# Substitutions in a nanobody against a transglutaminase-like enzyme

The target is a transglutaminase-like enzyme from Eggerthellaceae, possibly a single domain of it.

Target sequence: MDIDFAKKKERRVFNNVKLLIRTYGPENARRIRLRVLEFNTARFLADIPETPPPRRHKLTNRKEEYAVDVKHPFRLVFTPDPASPKSADGAYDISEVTGIIILRVEDYHGN

Starting nanobody, numbered sequentially along the chain: QVQLVESGGGLVQPGRSLRLSCAASGYSLEYRSLAWYRQAPGKQRELVASITYDGETNYADSVKGRFTISRDNGKNTVYLQMNSLKPEDTAVYYCNVWDTDYWGQGTQVTVSS

The predicted pose of the binder on its target:
Amino acid sequence: MDIDFAKKKERRVFNNVKLLIRTYGPENARRIRLRVLEFNTARFLADIPETPPPRRHKLTNRKEEYAVDVKHPFRLVFTPDPASPKSADGAYDISEVTGIIILRVEDYHGN
Amino acid sequence: QVQLVESGGGLVQPGRSLRLSCAASGYSLEYRSLAWYRQAPGKQRELVASITYDGETNYADSVKGRFTISRDNGKNTVYLQMNSLKPEDTAVYYCNVWDTDYWGQGTQVTVSS
């Protein structure tokens, strides 16, 4: 899938392994790189498993935010590219989503 | 079809205000960082202001304290409030979805006594 970033800082950090480690620590950096590789390899968002290790899931508090696991209790939050096809009800058809926007890394308690 | 349309430009006297709008169609701005750029005749395009999807703002030094960027995700629109306009602010103003090729066509702002 095509991977974009919502903020310049995250693009810079994710594209530099040393900055990624400094920002998130070595274990989170390793897991983030695995999730990014999985995103790059998948053709569609639906191809990312809802089972561990990624455990893709939709967040209940935001309309079109999805997450995958990194080092517990942290998660990588992203959204479908707004140019992605929508179904008749106006929701994204994740079987047709080929691009995502990385938003942030957060813990499950919002920190 | 993604479209960005700027409006609100015009001819004004120094010290006056203008409010620019940029409305998007065919593309949701909700999770995107947005920017205003300007280009004066014979000059390179320069960043004026930016706003992240979660509301963090940044301004060029030449406009700090005079210009305010804002967004209304419900209207799929980004704004630039330009106060205390100077002749040096004369340019074509463009909105942009950050780190994309999505640009508006521009709106002319002319500040002349």

All structures here are predictions, and every statement about binding comes from scoring their interfaces rather than from measurement.

1. S28E/D99R gives a design that is far superior to the start by the score. The starting nanobody has no reliable placement on the target, whereas this one does. In CDR1, E28 forms a salt bridge with target K86. In CDR3, R99 pairs with target D4 and lies against target R11, despite sharing its charge. The new charge pairs plausibly help fix the orientation, though their separate contributions are unknown. This becomes the working design.

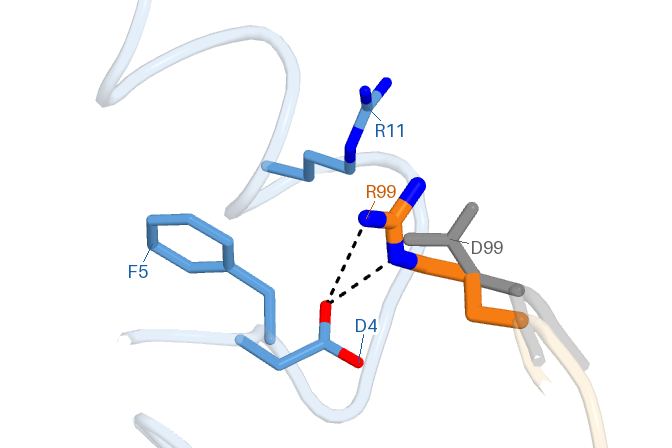
D99R near target D4, F5 and R11, with the old side chain in gray, the new one in orange and target residues in blue. Only one of the repeated predictions is pictured each time, with dashes for its possible hydrogen bonds; the text goes by what most predictions agree on, which may be fewer bonds.

2. With Y27G/R99Y, the nanobody is expected to be a much weaker binder, and its placement becomes uncertain. In the working design, Y27 of CDR1 rests against target loop residues P82 and A83. Glycine removes that ring and makes the backbone more flexible, while tyrosine at 99 has no positive charge to offer target D4. Either loss could account for the result.

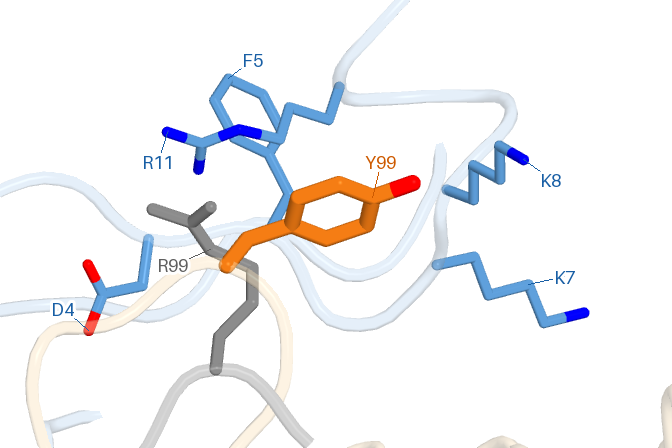
R99Y with target D4, F5, K7, K8 and R11.

3. S33N/W98R is far inferior by the score, with no dependable model of the complex. The binder's S33 hydrogen-bonds to the backbone of target A6, and its W98 lies against target A6, K7 and K8. Tryptophan offers a broad surface to the hydrocarbon stems of those lysines, whereas arginine would bring positive charge to an already positive patch. Asparagine may also be a poor geometric match for the bond that serine makes.

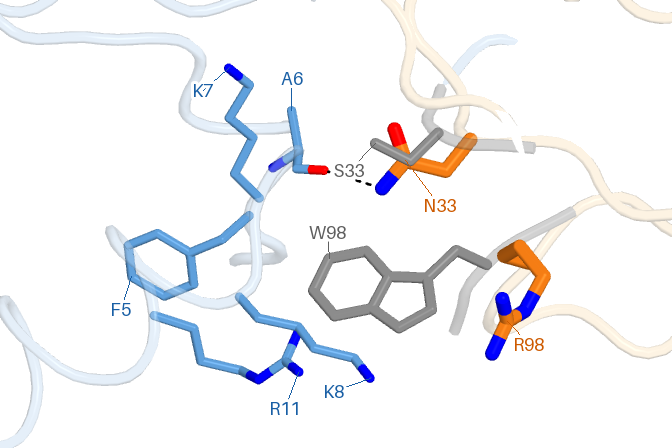
W98R and S33N with target F5, A6, K7, K8 and R11.

4. The pair Y31L/R32K is expected to make a much weaker binder. Both positions are in CDR1 and face target strands. Y31 contacts target E65, T79 and L103 and hydrogen-bonds to E65, while R32 forms a salt bridge with target D4 and leans on target I101. Leucine cannot make the side-chain hydrogen bond, and lysine keeps the charge but lacks arginine's flat guanidinium group. The variant cannot be placed reliably, so these explanations are inferences from the old contacts.

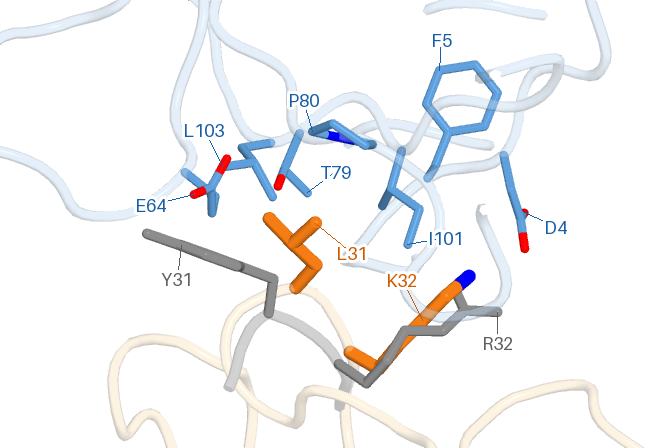
Y31L and R32K overlaid on the earlier design's pose, with target D4, E64, T79, I101 and L103.

5. R32K/Y53F is far inferior to the working design by the score, and no clear binding arrangement emerges. Y53, in CDR2, nestles against target A6, K7 and L103 and hydrogen-bonds to the L103 backbone. Phenylalanine preserves the ring but drops the hydroxyl. Both substitutions are conventionally conservative, so the result suggests that exact hydrogen-bonding groups matter at one or both positions.

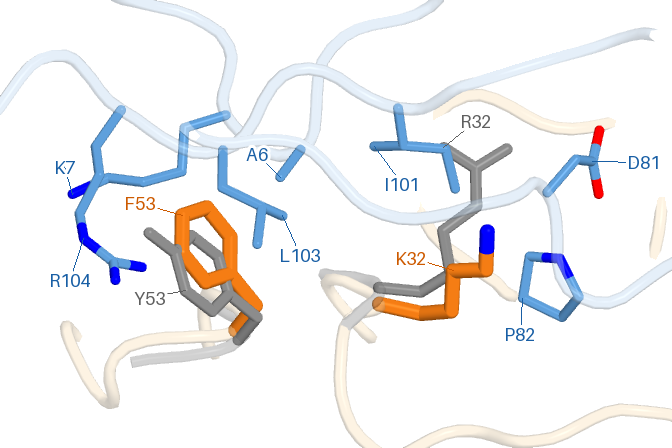
Y53F and R32K overlaid on the earlier design's pose, with target A6, K7, I101, L103 and R104.

6. A much weaker binder is expected from E28S/W98L, which also lacks a trustworthy placement. Returning binder position 28 to serine gives up the salt bridge with target K86. Leucine at 98 remains hydrophobic but offers less surface than tryptophan to target A6, K7 and K8. Ring size may matter there, although the simultaneous loss of E28 prevents a firm conclusion.

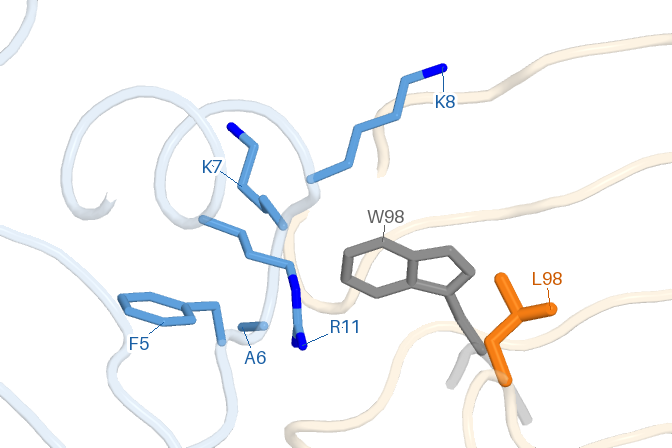
W98L with target F5, A6, K7, K8 and R11.

7. By the score, Y27R/R32P is far inferior, and the model no longer settles on an interface. Arginine at 27 replaces the ring lying against target P82 and A83 with a flexible, positive chain, in the neighborhood of target K86. Proline at 32 cannot pair with target D4, and its restricted backbone could reshape CDR1.

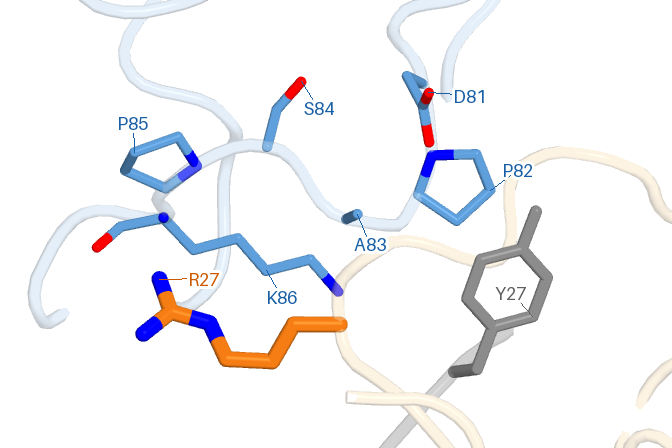
Y27R overlaid on the earlier design's pose, with target D81, P82, A83 and K86.

8. E30L/S33T is expected to be a stronger binder than the working design. In CDR1, E30 only grazes target K63, whereas L30 sits against it, probably using the lysine's hydrocarbon stem. Opposite charges need not form a useful pair just because they are close. T33 retains serine's hydrogen bond to the backbone of target A6, and the binder's Y31 gains one to the backbone of target K63. CDR1 may therefore be better seated, though neither substitution can take sole credit. Both join S28E/D99R in the working design.

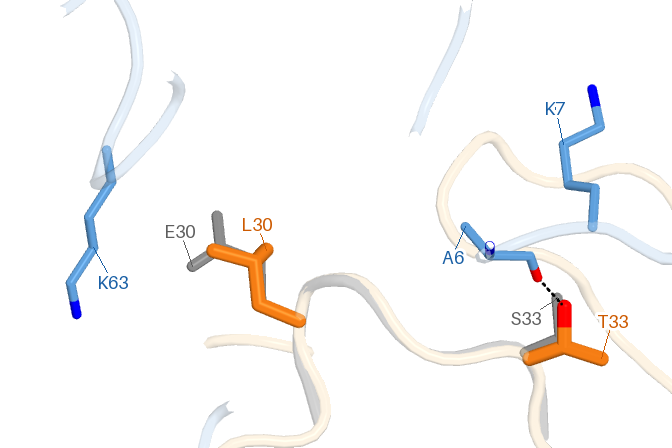
S33T and E30L with target A6, K7 and K63.

9. Y31E/W98E yields a design that is far inferior by the score and has no reliable orientation. Glutamate at 31 would put a negative charge near target E65 while removing the ring that contacts target T79 and L103. At 98, an acid might seem suited to target K7 and K8, but it sacrifices tryptophan's broad surface. Any attraction it offers is insufficient in this combination.

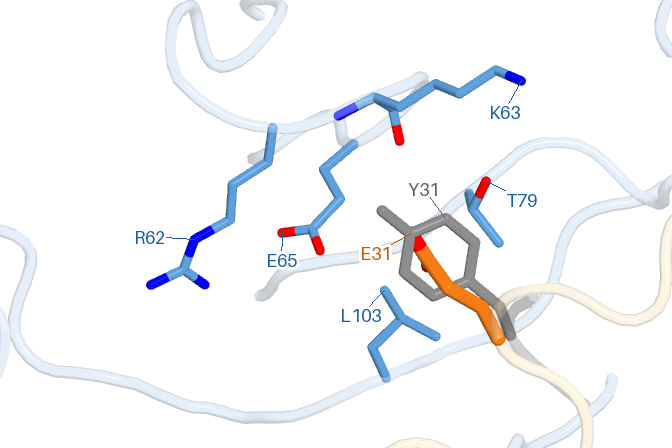
Y31E overlaid on the earlier design's pose, with target R62, K63, E65, T79 and L103.

10. The design carrying Y53F/R99K is expected to be a much weaker binder, and its position on the target is unresolved. In the working design, Y53 hydrogen-bonds to target R104 as well as the L103 backbone, so its hydroxyl is a likely loss. Lysine at 99 could in principle still pair with target D4, but it has a different reach and shape from arginine. Y53F has now fared poorly alongside different partners, each itself an arginine-to-lysine substitution, so the causes remain entangled.

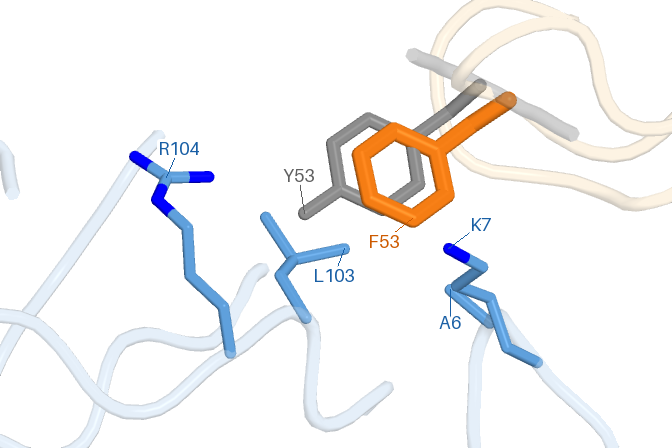
Y53F with target A6, K7, L103 and R104.

11. T33Y/R99V is far inferior by the score, leaving the complex poorly defined. Serine and threonine at 33 both hold a hydroxyl close to the binder's backbone, where it can reach the backbone of target A6. Tyrosine carries its hydroxyl much farther out and may crowd the site. Valine at 99 is short and uncharged, so it cannot replace the salt bridge with target D4.

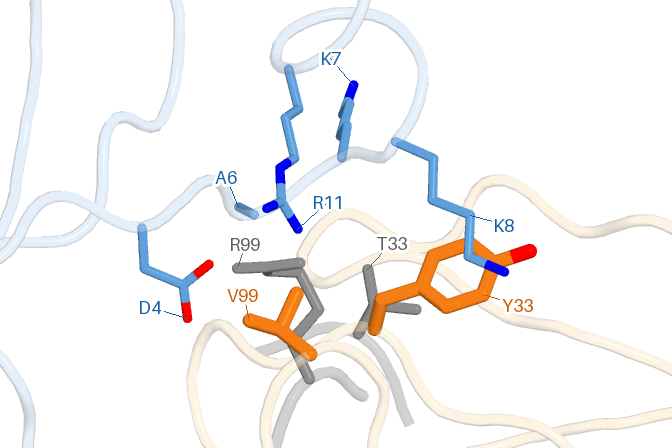
R99V and T33Y with target D4, A6, K7, K8 and R11.

12. For E28I/Y31F, the expectation is a much weaker binder, without a credible placement. E28 in the working design bridges to both K63 and K86 of the target, a role isoleucine cannot fill. Phenylalanine at 31 keeps an aromatic surface but has no polar group for target E65. Both substitutions put purely hydrophobic side chains where the target presents charges.

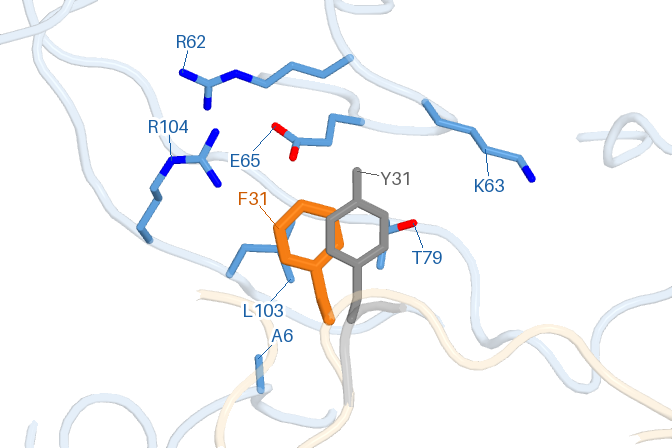
Y31F overlaid on the earlier design's pose, with target K63, E65, T79 and L103.

13. R32V/E56F comes out far inferior by the score, and the nanobody's placement is again uncertain. Valine at 32 might suit target I101 but cannot pair with target D4. In CDR2, phenylalanine removes the salt bridge between the binder's E56 and target K7. The added hydrophobic surface apparently does not compensate for the lost charge pairing.

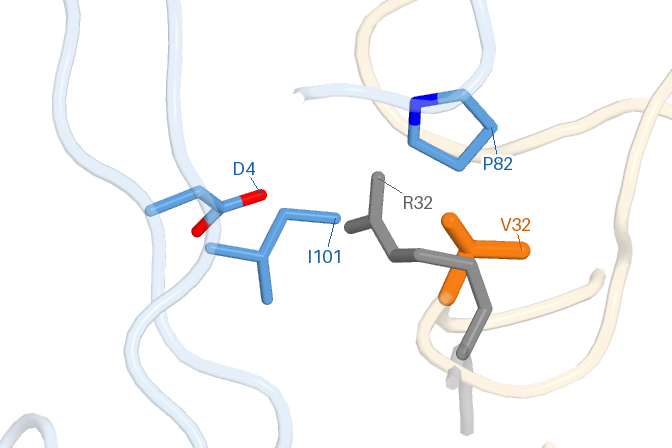
R32V with target D4, P82 and I101.

14. Y31F/Y53T is expected to be a much weaker binder, with no well-supported interface. The two binder tyrosines both contact target L103 and make hydrogen bonds around it. Phenylalanine at 31 keeps the ring without the hydroxyl, while threonine at 53 keeps a hydroxyl without the ring. Threonine is probably too short to reproduce the contacts of Y53, but its effect cannot be separated from that of Y31F.

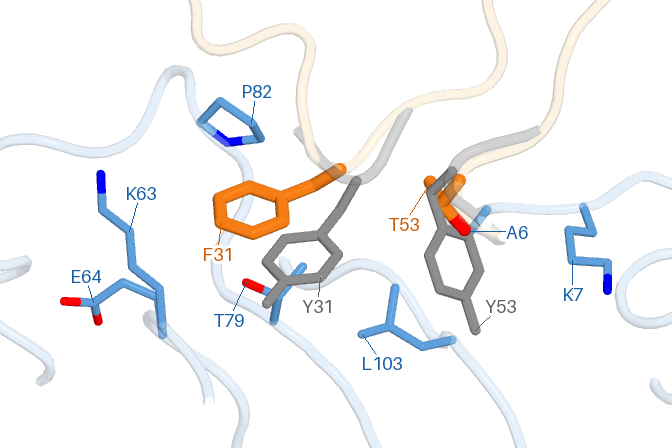
Y31F and Y53T overlaid on the earlier design's pose, with target A6, K7, K63, T79 and L103.

15. The score makes T33S/R99D far inferior to the working design. This variant can still be placed, so its new contacts can be examined. S33 keeps the hydrogen bond to the backbone of target A6. D99 forms a salt bridge with target R11 but sits near the like charge of target D4, reversing arginine's situation. The binder's Y53 also loses its packing against target L103. Since serine preserves its contact, the charge reversal is the likelier cause, suggesting that D4 is the more useful partner.

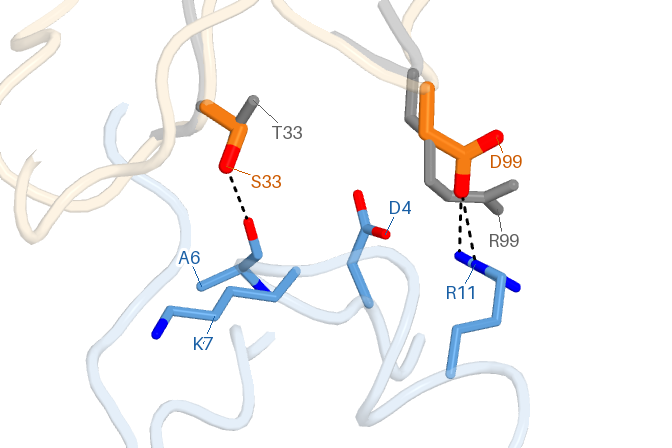
R99D and T33S with target D4, A6, K7 and R11.

16. E28S/R99D, which restores two starting residues, is expected to be a much weaker binder. S28 merely brushes target P82, and the salt bridges to target K63 and K86 are gone. D99 again pairs with target R11 while lying near target D4. Elsewhere, the binder's L30 loses contact with target K63, and W98 with target A6. The original charge substitutions thus appear to support neighboring contacts as well as their own.

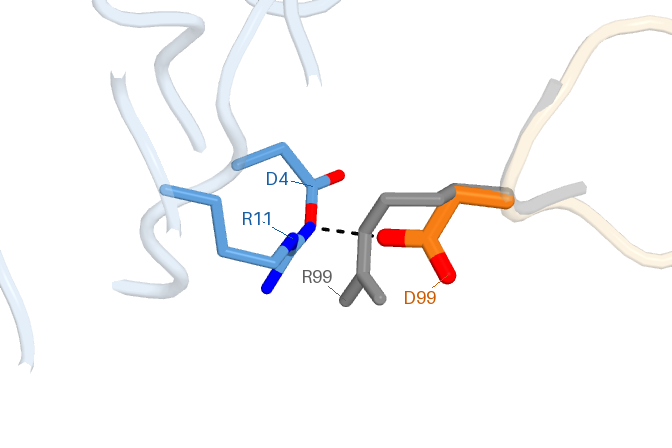
R99D with target D4 and R11.

17. With E28D/Y31G, the design is far inferior by the score and cannot be positioned with confidence. Aspartate keeps the negative charge at 28 but is one methylene shorter, which may hinder its reach to target K63 and K86. Glycine at 31 removes the whole side chain facing target E65, T79 and L103. That loss is so extensive that the design says little about aspartate alone.

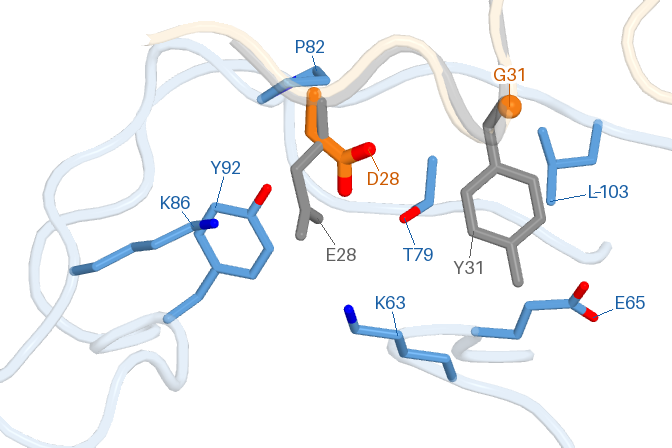
Y31G and E28D overlaid on the earlier design's pose, with target K63, E65, T79, K86 and L103.

18. Y31H/N58D is expected to be a stronger binder than the working design. H31 preserves the hydrogen bonds to target E65 and the K63 backbone, along with the packing against target E65, T79 and L103. It adds contact with target E64 and a hydrogen bond to target T79. Histidine's compact ring can both donate and accept hydrogen bonds, which seems to suit this partly polar surface. Position 58, in CDR2, makes no persistent target contact as either residue. The contacts therefore point to H31, although an indirect contribution from D58 cannot be excluded. Both substitutions are kept.

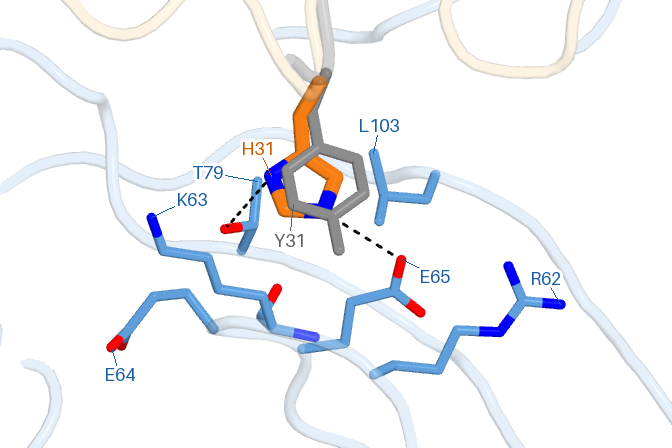
Y31H with target R62, K63, E64, E65, T79 and L103.

The best design overall is design 18, which carries S28E/E30L/Y31H/S33T/N58D/D99R. It is far superior to the start by the score, and its interface is predicted with confidence.

Final sequence: QVQLVESGGGLVQPGRSLRLSCAASGYELLHRTLAWYRQAPGKQRELVASITYDGETDYADSVKGRFTISRDNGKNTVYLQMNSLKPEDTAVYYCNVWRTDYWGQGTQVTVSS

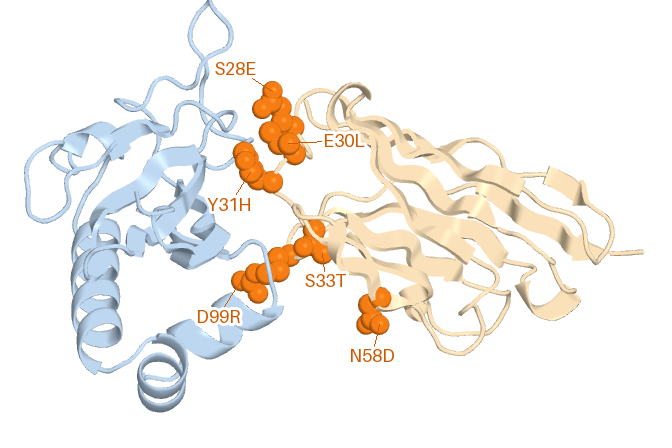
The final complex, with the target in pale blue, the binder in pale orange and side chains that differ from the start as orange spheres.

Against this target, the predictions favor an interface built largely on CDR1, supported by CDR2 and CDR3. Its charges are matched locally. Glutamate at binder position 28 meets target K63 and K86, the acidic D54 and E56 meet target K7, and arginines at 32 and 99 meet target D4.

The predictions also favor rings at binder positions 27, 31, 53 and 98. Y27 covers target P82 and A83, and W98 covers target A6, K7 and K8. Positions 31 and 53 appear to need rings that also hydrogen-bond: histidine or tyrosine near target E65 and T79, and tyrosine near target L103 and R104. Leucine at 30 suits target K63, the binder's T52 rests against target K7, and a small hydroxyl residue at 33 serves the backbone of target A6.

The substitutions to avoid are those that remove these rings, strip polarity from 31 or 53, add bulk at 33, neutralize the paired charges or put an acid at 99. Even lysine in place of either arginine appears only in designs expected to bind much more weakly. Because every design changes two positions together, these preferences are best supported as a set and are less certain for any single residue.